# Antibody substitutions against holo-[acyl-carrier-protein] synthase

The target is holo-[acyl-carrier-protein] synthase: MIKGIGIDIIEVVRIKKAVEKNSRFLQRIFTENEIKYFEENSLQTVSIAGNFAAKEAVVKALGTGLRAFSWTEMEIQRNSLGKPSVVLYGRAKRVAETLGVHQMLITISHSKDYAVAQAIALENLQPIKGSVEIYENCK

The starting antibody Fv: VH: EVQLVQSGAEVKKPGASVKVSCKASGYKRTLGVIHWVRQAPGQGLEWIGGIYAVFQIKVYRRKFQGRVTMTADTSTSTVYMELSSLRSEDTAVYYCAREGYSGSFDVWGQGTLVTVSS VL: DVQVTQSPSSLSASVGDRVTITCRSSQSLLDDNGKNYLSWYLHKPGKAPQLLIYEASKRASGVPDRFSGSGSGTDFTLTISSLQPEDFATYYCMQLLYWPVTFGQGTKVEIK

Predicted structure:
């Protein structure tokens, strides 16, 4: 059952401007693991914008705004094939659980100048329906 | 562990340019955010600017704006700082340094002496 | 630009002495995340600077226990509890909360 949907679009140039204005911008938005991933995989600014848009979309899909938790309680991860997923920590995880959200699907697309992301918040699926399970790292 | 290895000492005449390299080497070769800091004889440390190497985003101290260019070649894990229109007061040891996640400079290059003399 | 001012500019001390260096910032270095973006460096002639303290109070890896940092907001202190022969050097504080990055003018610790 779909509990919520969110979409966000962002101009890539806004990331550059934010970094130029605020020395702590990336650390306020992204986890240390996300920053390491960007650096180790040589991801361009457009990919950073994609992760930001994905976090915005997740917030919109939950419908609670950011007063309930921080940006760094959402972590965009990628598997060995580059498929994005989101892991929720701390208050973000507790908000999702309270809302009955047990799975969050995300997708990210970008062009030269823009990044867009969509998030779908799901209630758990029944086991015999070919279920998709969220693996969450509680730590 | 990351080490930053800089290019060798240079002697330049006033009005020339100098380009100093800073290569990440060792076990992990990721560049991260690389800053450039100099120390003129008898002076303290002075920040010149920084580059988000992978993202190619640069921030320069205002007094160097227009004279400094920082670039990165991520394929070789190397950052460059070029300073143009050199003057005698640009004589200094130039360091590259990596910014850690904590907002500090945790790894430093060995320094490059640039001497500007007529 | 955020000014960071060290005191004293120099001092003379003997091995075993307790040394205190202060750093004052023209703006608070305490970010909304509760961290202070002030760090301390040791610099000897002919050597690269070495990180001693980050986030005002945390020792960098491999830095001896005799080095400690304290303070928050605008006032910060580096303390060397028992000065060793290798500690005679120039010390710098640095802020990285705001562009441009700024250093204190340095404090030279000399043997008495």
């Amino acid at each position: 059952m779909i509990k919520g949907i969110g979409i966000d679009i962002i101009e890539v140039v806004r990331i550059k401007k934010a970094v130029e204005k605020n020395s702590r911008f990336l650390q306020r938005i992204f986890t240390e693991n996300e920053i390491k991933y960007f650096e180790e995989n040589s991801l361009q600014t457009v990919s950073i914008a994609g992760n930001f848009a994905a976090k915005e979309a997740v917030v919109k899909a939950l419908g609670t705004g950011l007063r309930a938790f921080s940006w760094t309680e959402m972590e965009i991860q990628r598997n060995s094939l580059g498929k994005p997923s989101v892991v929720l920590y701390g208050r973000a995880k507790r908000v999702a659980e309270t809302l009955g959200v047990h799975q969050m699907l995300i997708t990210i697309s970008h062009s030269k100048d823009y990044a867009v992301a969509q998030a779908i918040a799901l209630e758990n699926l029944q086991p015999i329906k070919g279920s998709v399970e969220i693996y969450e790292n509680c730590k | 562990e990351v080490q930053l290895v800089q290019s060798g000492a240079e002697v330049k005449k006033p009005g020339a340019s100098v380009k100093v390299s800073c290569k990440a080497s060792g076990y992990k070769r990721t560049l991260g955010v690389i800053h450039w800091v100099r120390q003129a004889p008898g002076q303290g440390l002075e920040w010149i600017g920084g580059i988000y190497a992978v993202f190619q985003i640069k921030v320069y101290r205002r007094k160097f704006q227009g004279r400094v260019t920082m670039t990165a070649d991520t394929s070789t894990s190397t950052v460059y700082m070029e300073l143009s229109s050199l003057r005698s007061e640009d004589t200094a040891v130039y360091y590259c340094a990596r910014e850690g996640y904590s907002g500090s400079f945790d790894v430093w290059g060995q320094g490059t002496l640039v001497t500007v003399s007529s | 630009d955020v000014q960071v001012t060290q005191s004293p500019s120099s001092l003379s001390a003997s091995v075993g002495d307790r040394v205190t260096i202060t750093c004052r910032s023209s703006q608070s270095l305490l970010d909304d995340n509760g961290k202070n973006y002030l760090s301390w460096y040791l610099h000897k002639p002919g050597k690269a600077p070495q990180l001693l303290i980050y986030e005002a109070s945390k020792r960098a890896s491999g830095v001896p226990d005799r080095f400690s940092g304290s303070g928050s907001g605008t006032d910060f202190t580096l303390t060397i509890s028992s000065l060793q022969p290798e500690d005679f050097a120039t010390y710098y504080c640095m802020q990285l909360l705001y562009w441009p990055v700024t250093f204190g003018q340095g404090t030279k610790v000399e043997i008495k």

All structures and changes in binding described here are computed predictions rather than measurements.

## 1. H:V33I + L:Y98R

Could H:V33I + L:Y98R cost the binder some of its grip? (H: and L: mark the heavy and light chains, each numbered sequentially; target residues have no prefix.)

Prediction: Yes, the modelled grip loosens.

H:V33 has no steady target contact, and L:Y98 only grazes S23. The variant cannot be placed confidently on the target, so contacts do not explain the loss. The starting design remains the reference, meaning the best so far.

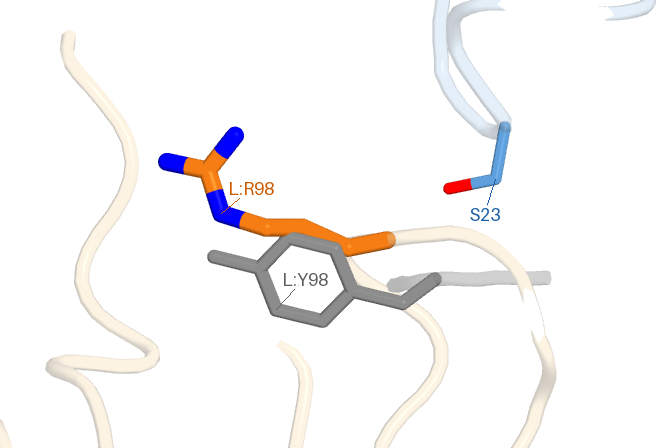
L:Y98R near S23, with the old side chain gray, the new one orange and the target blue. The close-ups each come from a single predicted structure, whose polar contacts are dashed; the description keeps to bonds found in a majority of the models.

## 2. H:Y52S + H:V54I

In brief, what should we expect from H:Y52S + H:V54I?

Prediction: Binding is expected to diminish greatly.

In the reference, these CDR-H2 residues both meet the target: H:Y52 lies against V19 and L26, and H:V54 against S42 and L43. Serine would leave the first hydrophobic patch poorly covered, which is a plausible cause, though the variant yields no reliable structure to check. Neither substitution is kept.

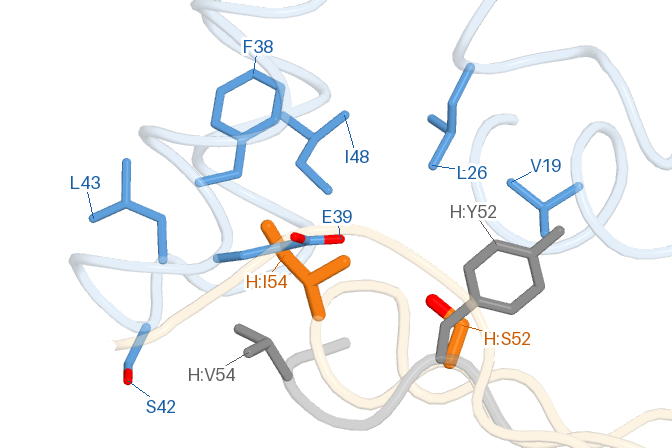
H:Y52S + H:V54I laid onto the reference pose, near V19, L26, S42 and L43.

## 3. H:V54T + L:L96M

True or false: does H:V54T + L:L96M strengthen binding?

Prediction: True, computed binding improves greatly.

H:T54 keeps the S42 contact and gives up L43; its small polar side chain may suit this loop. L:M96, like leucine, rests against R24 and hydrogen-bonds through its backbone to S23 and R24. Elsewhere, H:V59 reaches E20 and the L:Y98 backbone bonds to S23. Credit cannot be divided between the substitutions, and both enter the new reference.

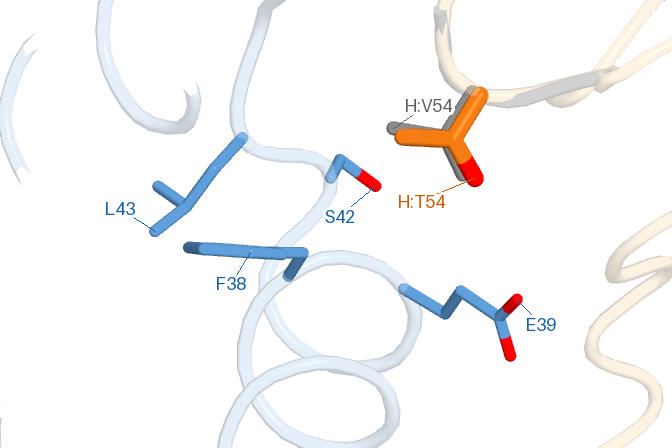
H:V54T beside F38, E39, S42 and L43.

## 4. L:L97D + L:Y98W

Is L:L97D + L:Y98W enhancing, neutral or detrimental?

Prediction: Detrimental to modelled affinity.

Both CDR-L3 positions keep their backbone bonds to S23. L:D97 adds contact with R24 and a salt bridge to R28, and L:N33 bonds to T72. However, L:D31 loses its own bridge to R28, and H:T30 leaves E40. The new bridge may merely replace the old one while adding the cost of stripping water from another charge. The reference stands.

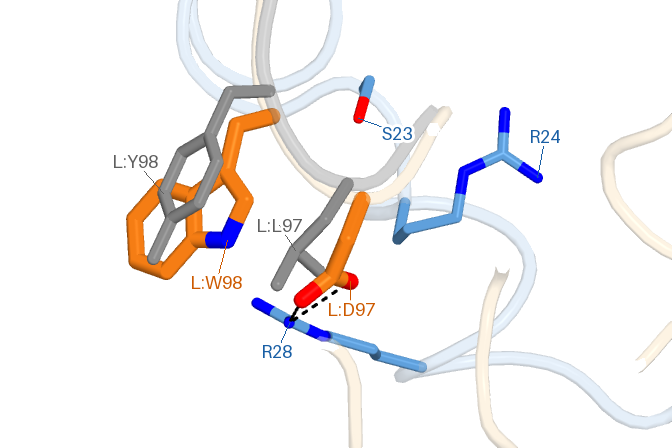
L:L97D + L:Y98W with S23, R24 and R28.

## 5. H:F55W + H:D106P

Could H:F55W + H:D106P loosen the binder's hold?

Prediction: No, the hold is predicted to tighten.

H:F55 touches F38 and I48. Tryptophan gives up F38 but spans L26, Q44, T45 and I48, and hydrogen-bonds to the L43 backbone, which a phenyl ring cannot do. H:V59 loses E20. Position H:106, in CDR-H3, has no steady contact before or after, although proline could stiffen the loop. Both substitutions are carried forward.

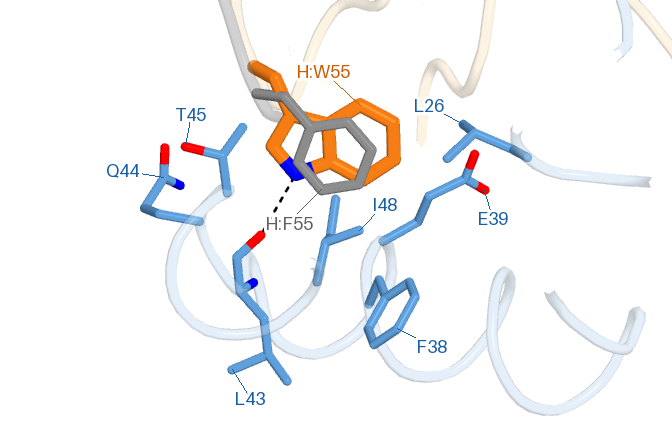
H:F55W among L26, F38, L43, Q44, T45 and I48.

## 6. H:T30Y + H:W55F

What is the short answer on H:T30Y + H:W55F?

Prediction: Much weaker binding is expected.

In CDR-H1, H:Y30 adds E39 to threonine's E40 contact, and elsewhere H:T54 reaches L43. But H:F55 retains only L26 and I48, losing Q44, T45 and the bond to the L43 backbone. The smaller ring is a likely cause, though the bulky tyrosine may contribute. We keep the reference.

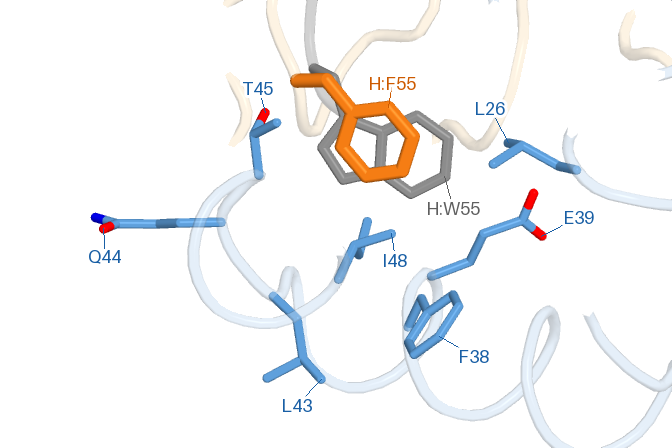
H:W55F with L26, L43, Q44, T45 and I48.

## 7. H:Y101F + L:L97R

H:Y101F + L:L97R strengthens binding: true or false?

Prediction: False; computed binding is essentially unchanged.

In CDR-H3, H:F101 preserves the ring's contacts with Q27, T31, E32 and I35 but loses the hydrogen bond to the F30 backbone. L:R97 keeps the backbone bond to S23. Meanwhile, H:W55 gains E39 and L:D31 loses its R28 bridge. The ring seems to matter more than its hydroxyl, unless opposing effects cancel. Neither substitution is adopted.

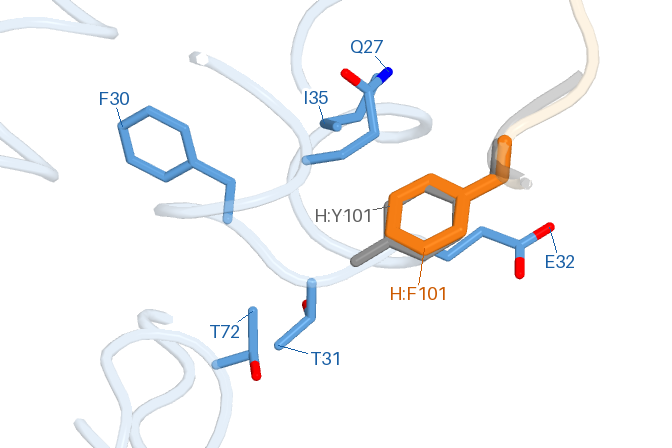
H:Y101F beside Q27, F30, T31, E32 and I35.

## 8. H:R29K + H:G100A

How would you classify H:R29K + H:G100A: enhancing, neutral or detrimental?

Prediction: Enhancing, with higher modelled affinity.

Neither position contacts the target steadily in either form, so any explanation is indirect. H:Y101 gains a hydrogen bond to the Q27 backbone, and H:W55 reaches E39. Alanine is less flexible than glycine and might steady the neighbouring tyrosine, but its effect is not isolated. This design becomes the reference.

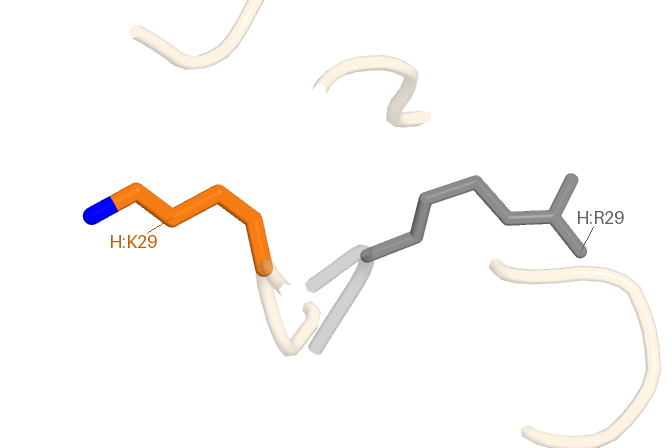
H:R29K, with no target residue close enough to draw.

## 9. H:T30A + L:D32E

Might H:T30A + L:D32E weaken the grip?

Prediction: No, the computed grip stays about the same.

H:A30 still touches E39 but loses threonine's hydrogen bond to it, along with the E40 contact. In CDR-L1, the longer L:E32 lies against R28 and forms a salt bridge, where aspartate has no steady contact. The loss and gain may balance, or both may be minor. The reference is unchanged.

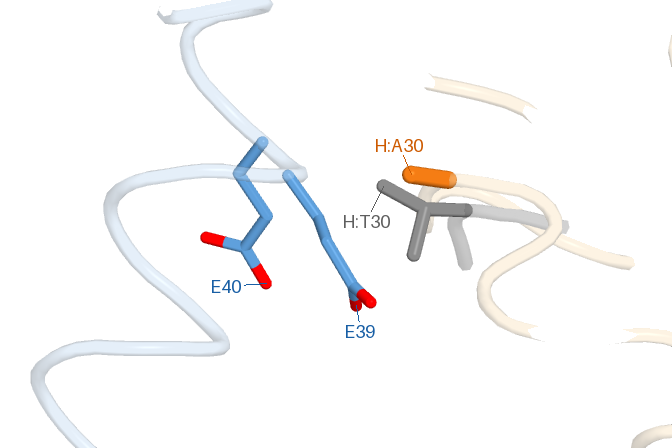
H:T30A next to E39 and E40.

## 10. H:G103E + L:Y98K

What does H:G103E + L:Y98K do to binding?

Prediction: It is expected to diminish binding sharply.

H:G103 just brushes R24, while the L:Y98 backbone bonds to S23. Glutamate near arginine sounds attractive, yet no dependable bound arrangement emerges. There may be no room for a side chain at H:103, or lysine may be unwelcome near the target's arginines. The pair is dropped.

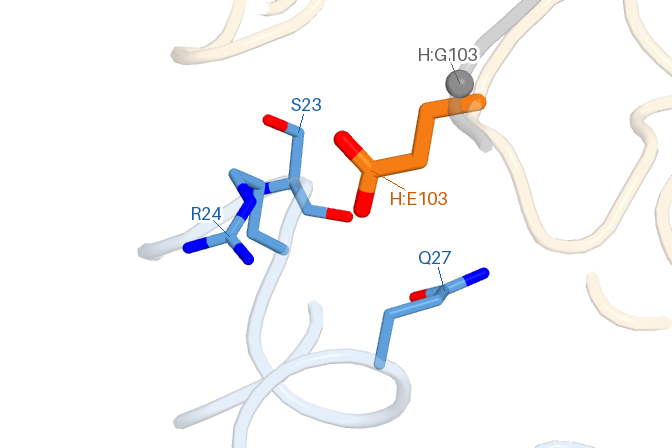
H:G103E near S23, R24 and Q27.

## 11. H:P106G + L:D32S

True or false: does H:P106G + L:D32S improve binding?

Prediction: False; modelled binding gets weaker.

Neither site holds a steady contact before or after, and L:L97 even gains one with R24, so the contacts leave this result unexplained. Exchanging rigid proline for glycine may make CDR-H3 too mobile. The reference stays.

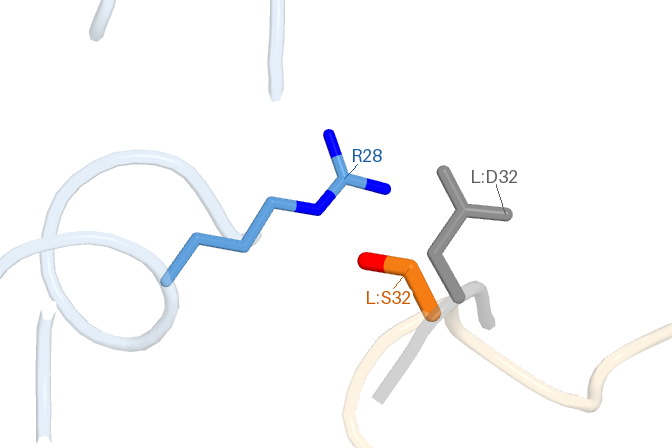
L:D32S near R28.

## 12. H:T54I + L:Y37E

Where does H:T54I + L:Y37E belong: enhancing, neutral or detrimental?

Prediction: Detrimental, as computed affinity falls.

H:I54 adds E39 to the S42 contact, and L:E37 stays against R24 while adding a salt bridge. H:E99 also bonds to Q27, and H:Y101 and L:L97 engage R24. Against this, H:T30 loses E40, H:W55 loses E39 and H:I57 loses V19. Since R24 already pairs with H:E99, a second acid may not repay the loss of tyrosine's broad ring and the packing elsewhere. Neither substitution is retained.

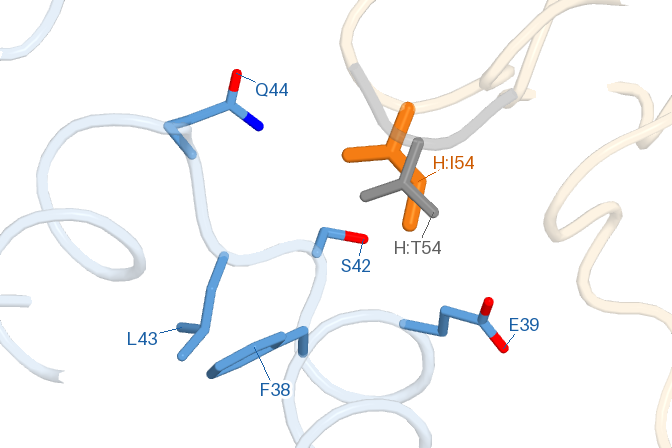
H:T54I beside E39, S42 and L43.

## 13. H:Y101E + L:W99N

Could H:Y101E + L:W99N cost the binder some of its hold?

Prediction: Yes, the predicted hold loosens severely.

H:Y101 covers Q27, T31, E32 and I35 and bonds to the Q27 and F30 backbones. L:W99 lies along K21, N22 and S23 and bonds to the V19 backbone. Without these rings, the model finds no convincing placement. Lost surface contact is a likely reason, perhaps compounded by repulsion between the new glutamate and E32. The reference remains.

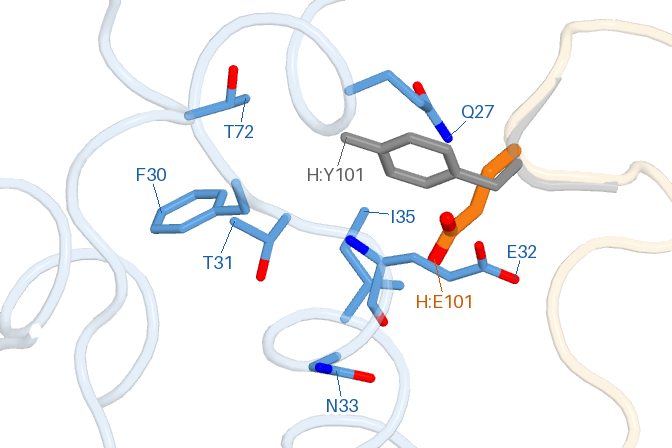
H:Y101E laid onto the reference pose, near Q27, F30, T31, E32 and I35.

## 14. H:T30V + L:M96D

Briefly, what effect would you expect from H:T30V + L:M96D?

Prediction: Binding is expected to diminish.

H:V30 still touches E39 and E40 but cannot hydrogen-bond to E39. L:D96 keeps the backbone bonds to S23 and R24, yet loses methionine's packing against R24 and forms no salt bridge. New contacts from H:E99 to Q27 and L:L97 to R24 apparently fail to compensate. This design is set aside.

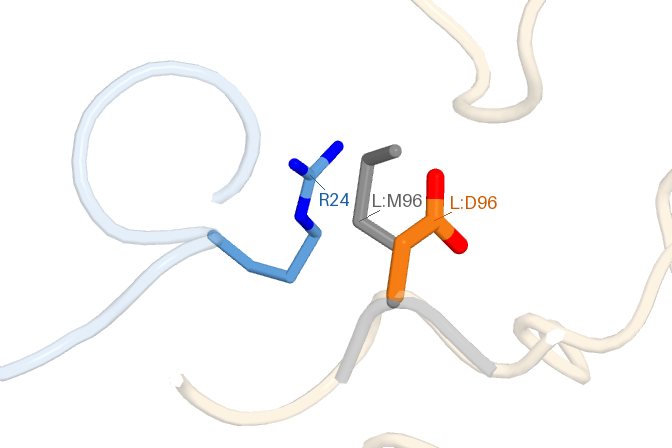
L:M96D beside R24.

## 15. H:T54R + L:D31E

H:T54R + L:D31E tightens binding: true or false?

Prediction: False; computed binding weakens.

Where threonine touches only S42, H:R54 contacts E39, S42 and L43 and bonds to the E39 and S42 backbones. Its neighbour H:W55 switches its hydrogen bond from the L43 backbone to that of S42, and H:T30 loses E40. L:E31, like aspartate, only skims R28. The long arginine may gain its contacts at its neighbours' expense. We retain the reference.

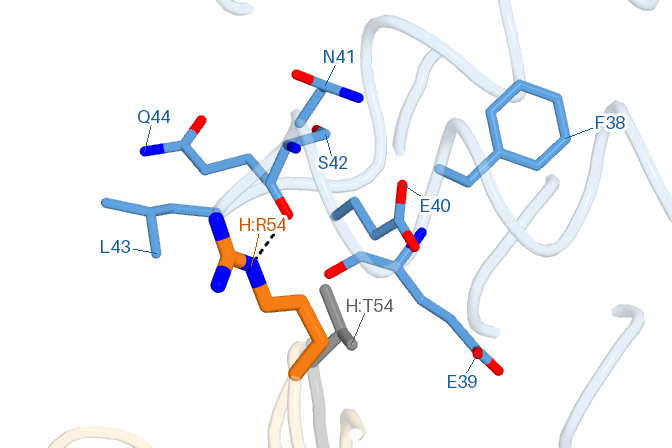
H:T54R with E39, E40, S42 and L43.

## 16. H:W55F + H:P106D

Would you call H:W55F + H:P106D enhancing, neutral or detrimental?

Prediction: Strongly detrimental to modelled affinity.

This reverses the substitutions of design 5. H:F55 keeps T45 and I48 and picks up F38, but loses L26, E39, Q44 and the L43 backbone bond. H:106 again has no steady contact. Together with design 6, this points toward tryptophan at H:55, although it is never changed alone. The reversal is not kept.

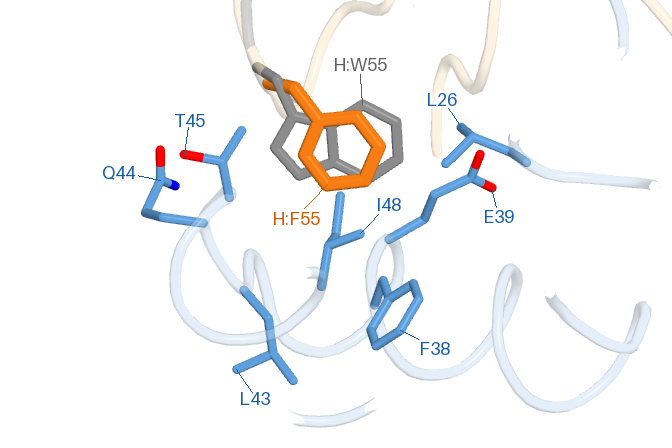
H:W55F among L26, F38, E39, L43, Q44, T45 and I48.

## What the target wants from a binder

Design 8 is the best overall and is predicted to bind far better than the start. It carries H:R29K + H:V54T + H:F55W + H:G100A + H:D106P + L:L96M.

Its sequence: VH: EVQLVQSGAEVKKPGASVKVSCKASGYKKTLGVIHWVRQAPGQGLEWIGGIYATWQIKVYRRKFQGRVTMTADTSTSTVYMELSSLRSEDTAVYYCAREAYSGSFPVWGQGTLVTVSS VL: DVQVTQSPSSLSASVGDRVTITCRSSQSLLDDNGKNYLSWYLHKPGKAPQLLIYEASKRASGVPDRFSGSGSGTDFTLTISSLQPEDFATYYCMQMLYWPVTFGQGTKVEIK

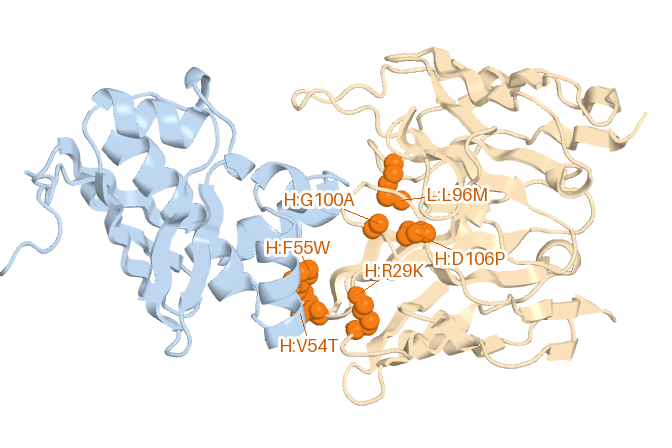
The final complex, with the target pale blue, the binder pale orange and the substituted side chains as orange spheres.

The predictions favor an interface built on aromatic rings: H:W55 between L26 and the L43–I48 stretch, H:Y52 over V19 and L26, tyrosine or phenylalanine at H:101 against Q27–I35, and L:W99 along K21–S23. Around R24, they favor one acid, H:E99, with uncharged packing from L:Y37 and L:M96, while the CDR-L3 backbone bonds to S23 and R24. They also lean toward a small polar threonine at H:54 and loop-restraining alanine and proline at H:100 and H:106. Because the substitutions come in pairs, each of these preferences is an inference.

The predictions disfavor shrinking the aromatic anchors, enlarging H:54, placing positive charge at L:98 and crowding more acids around R24. A new salt bridge or hydrogen bond should always be weighed against the contacts it displaces.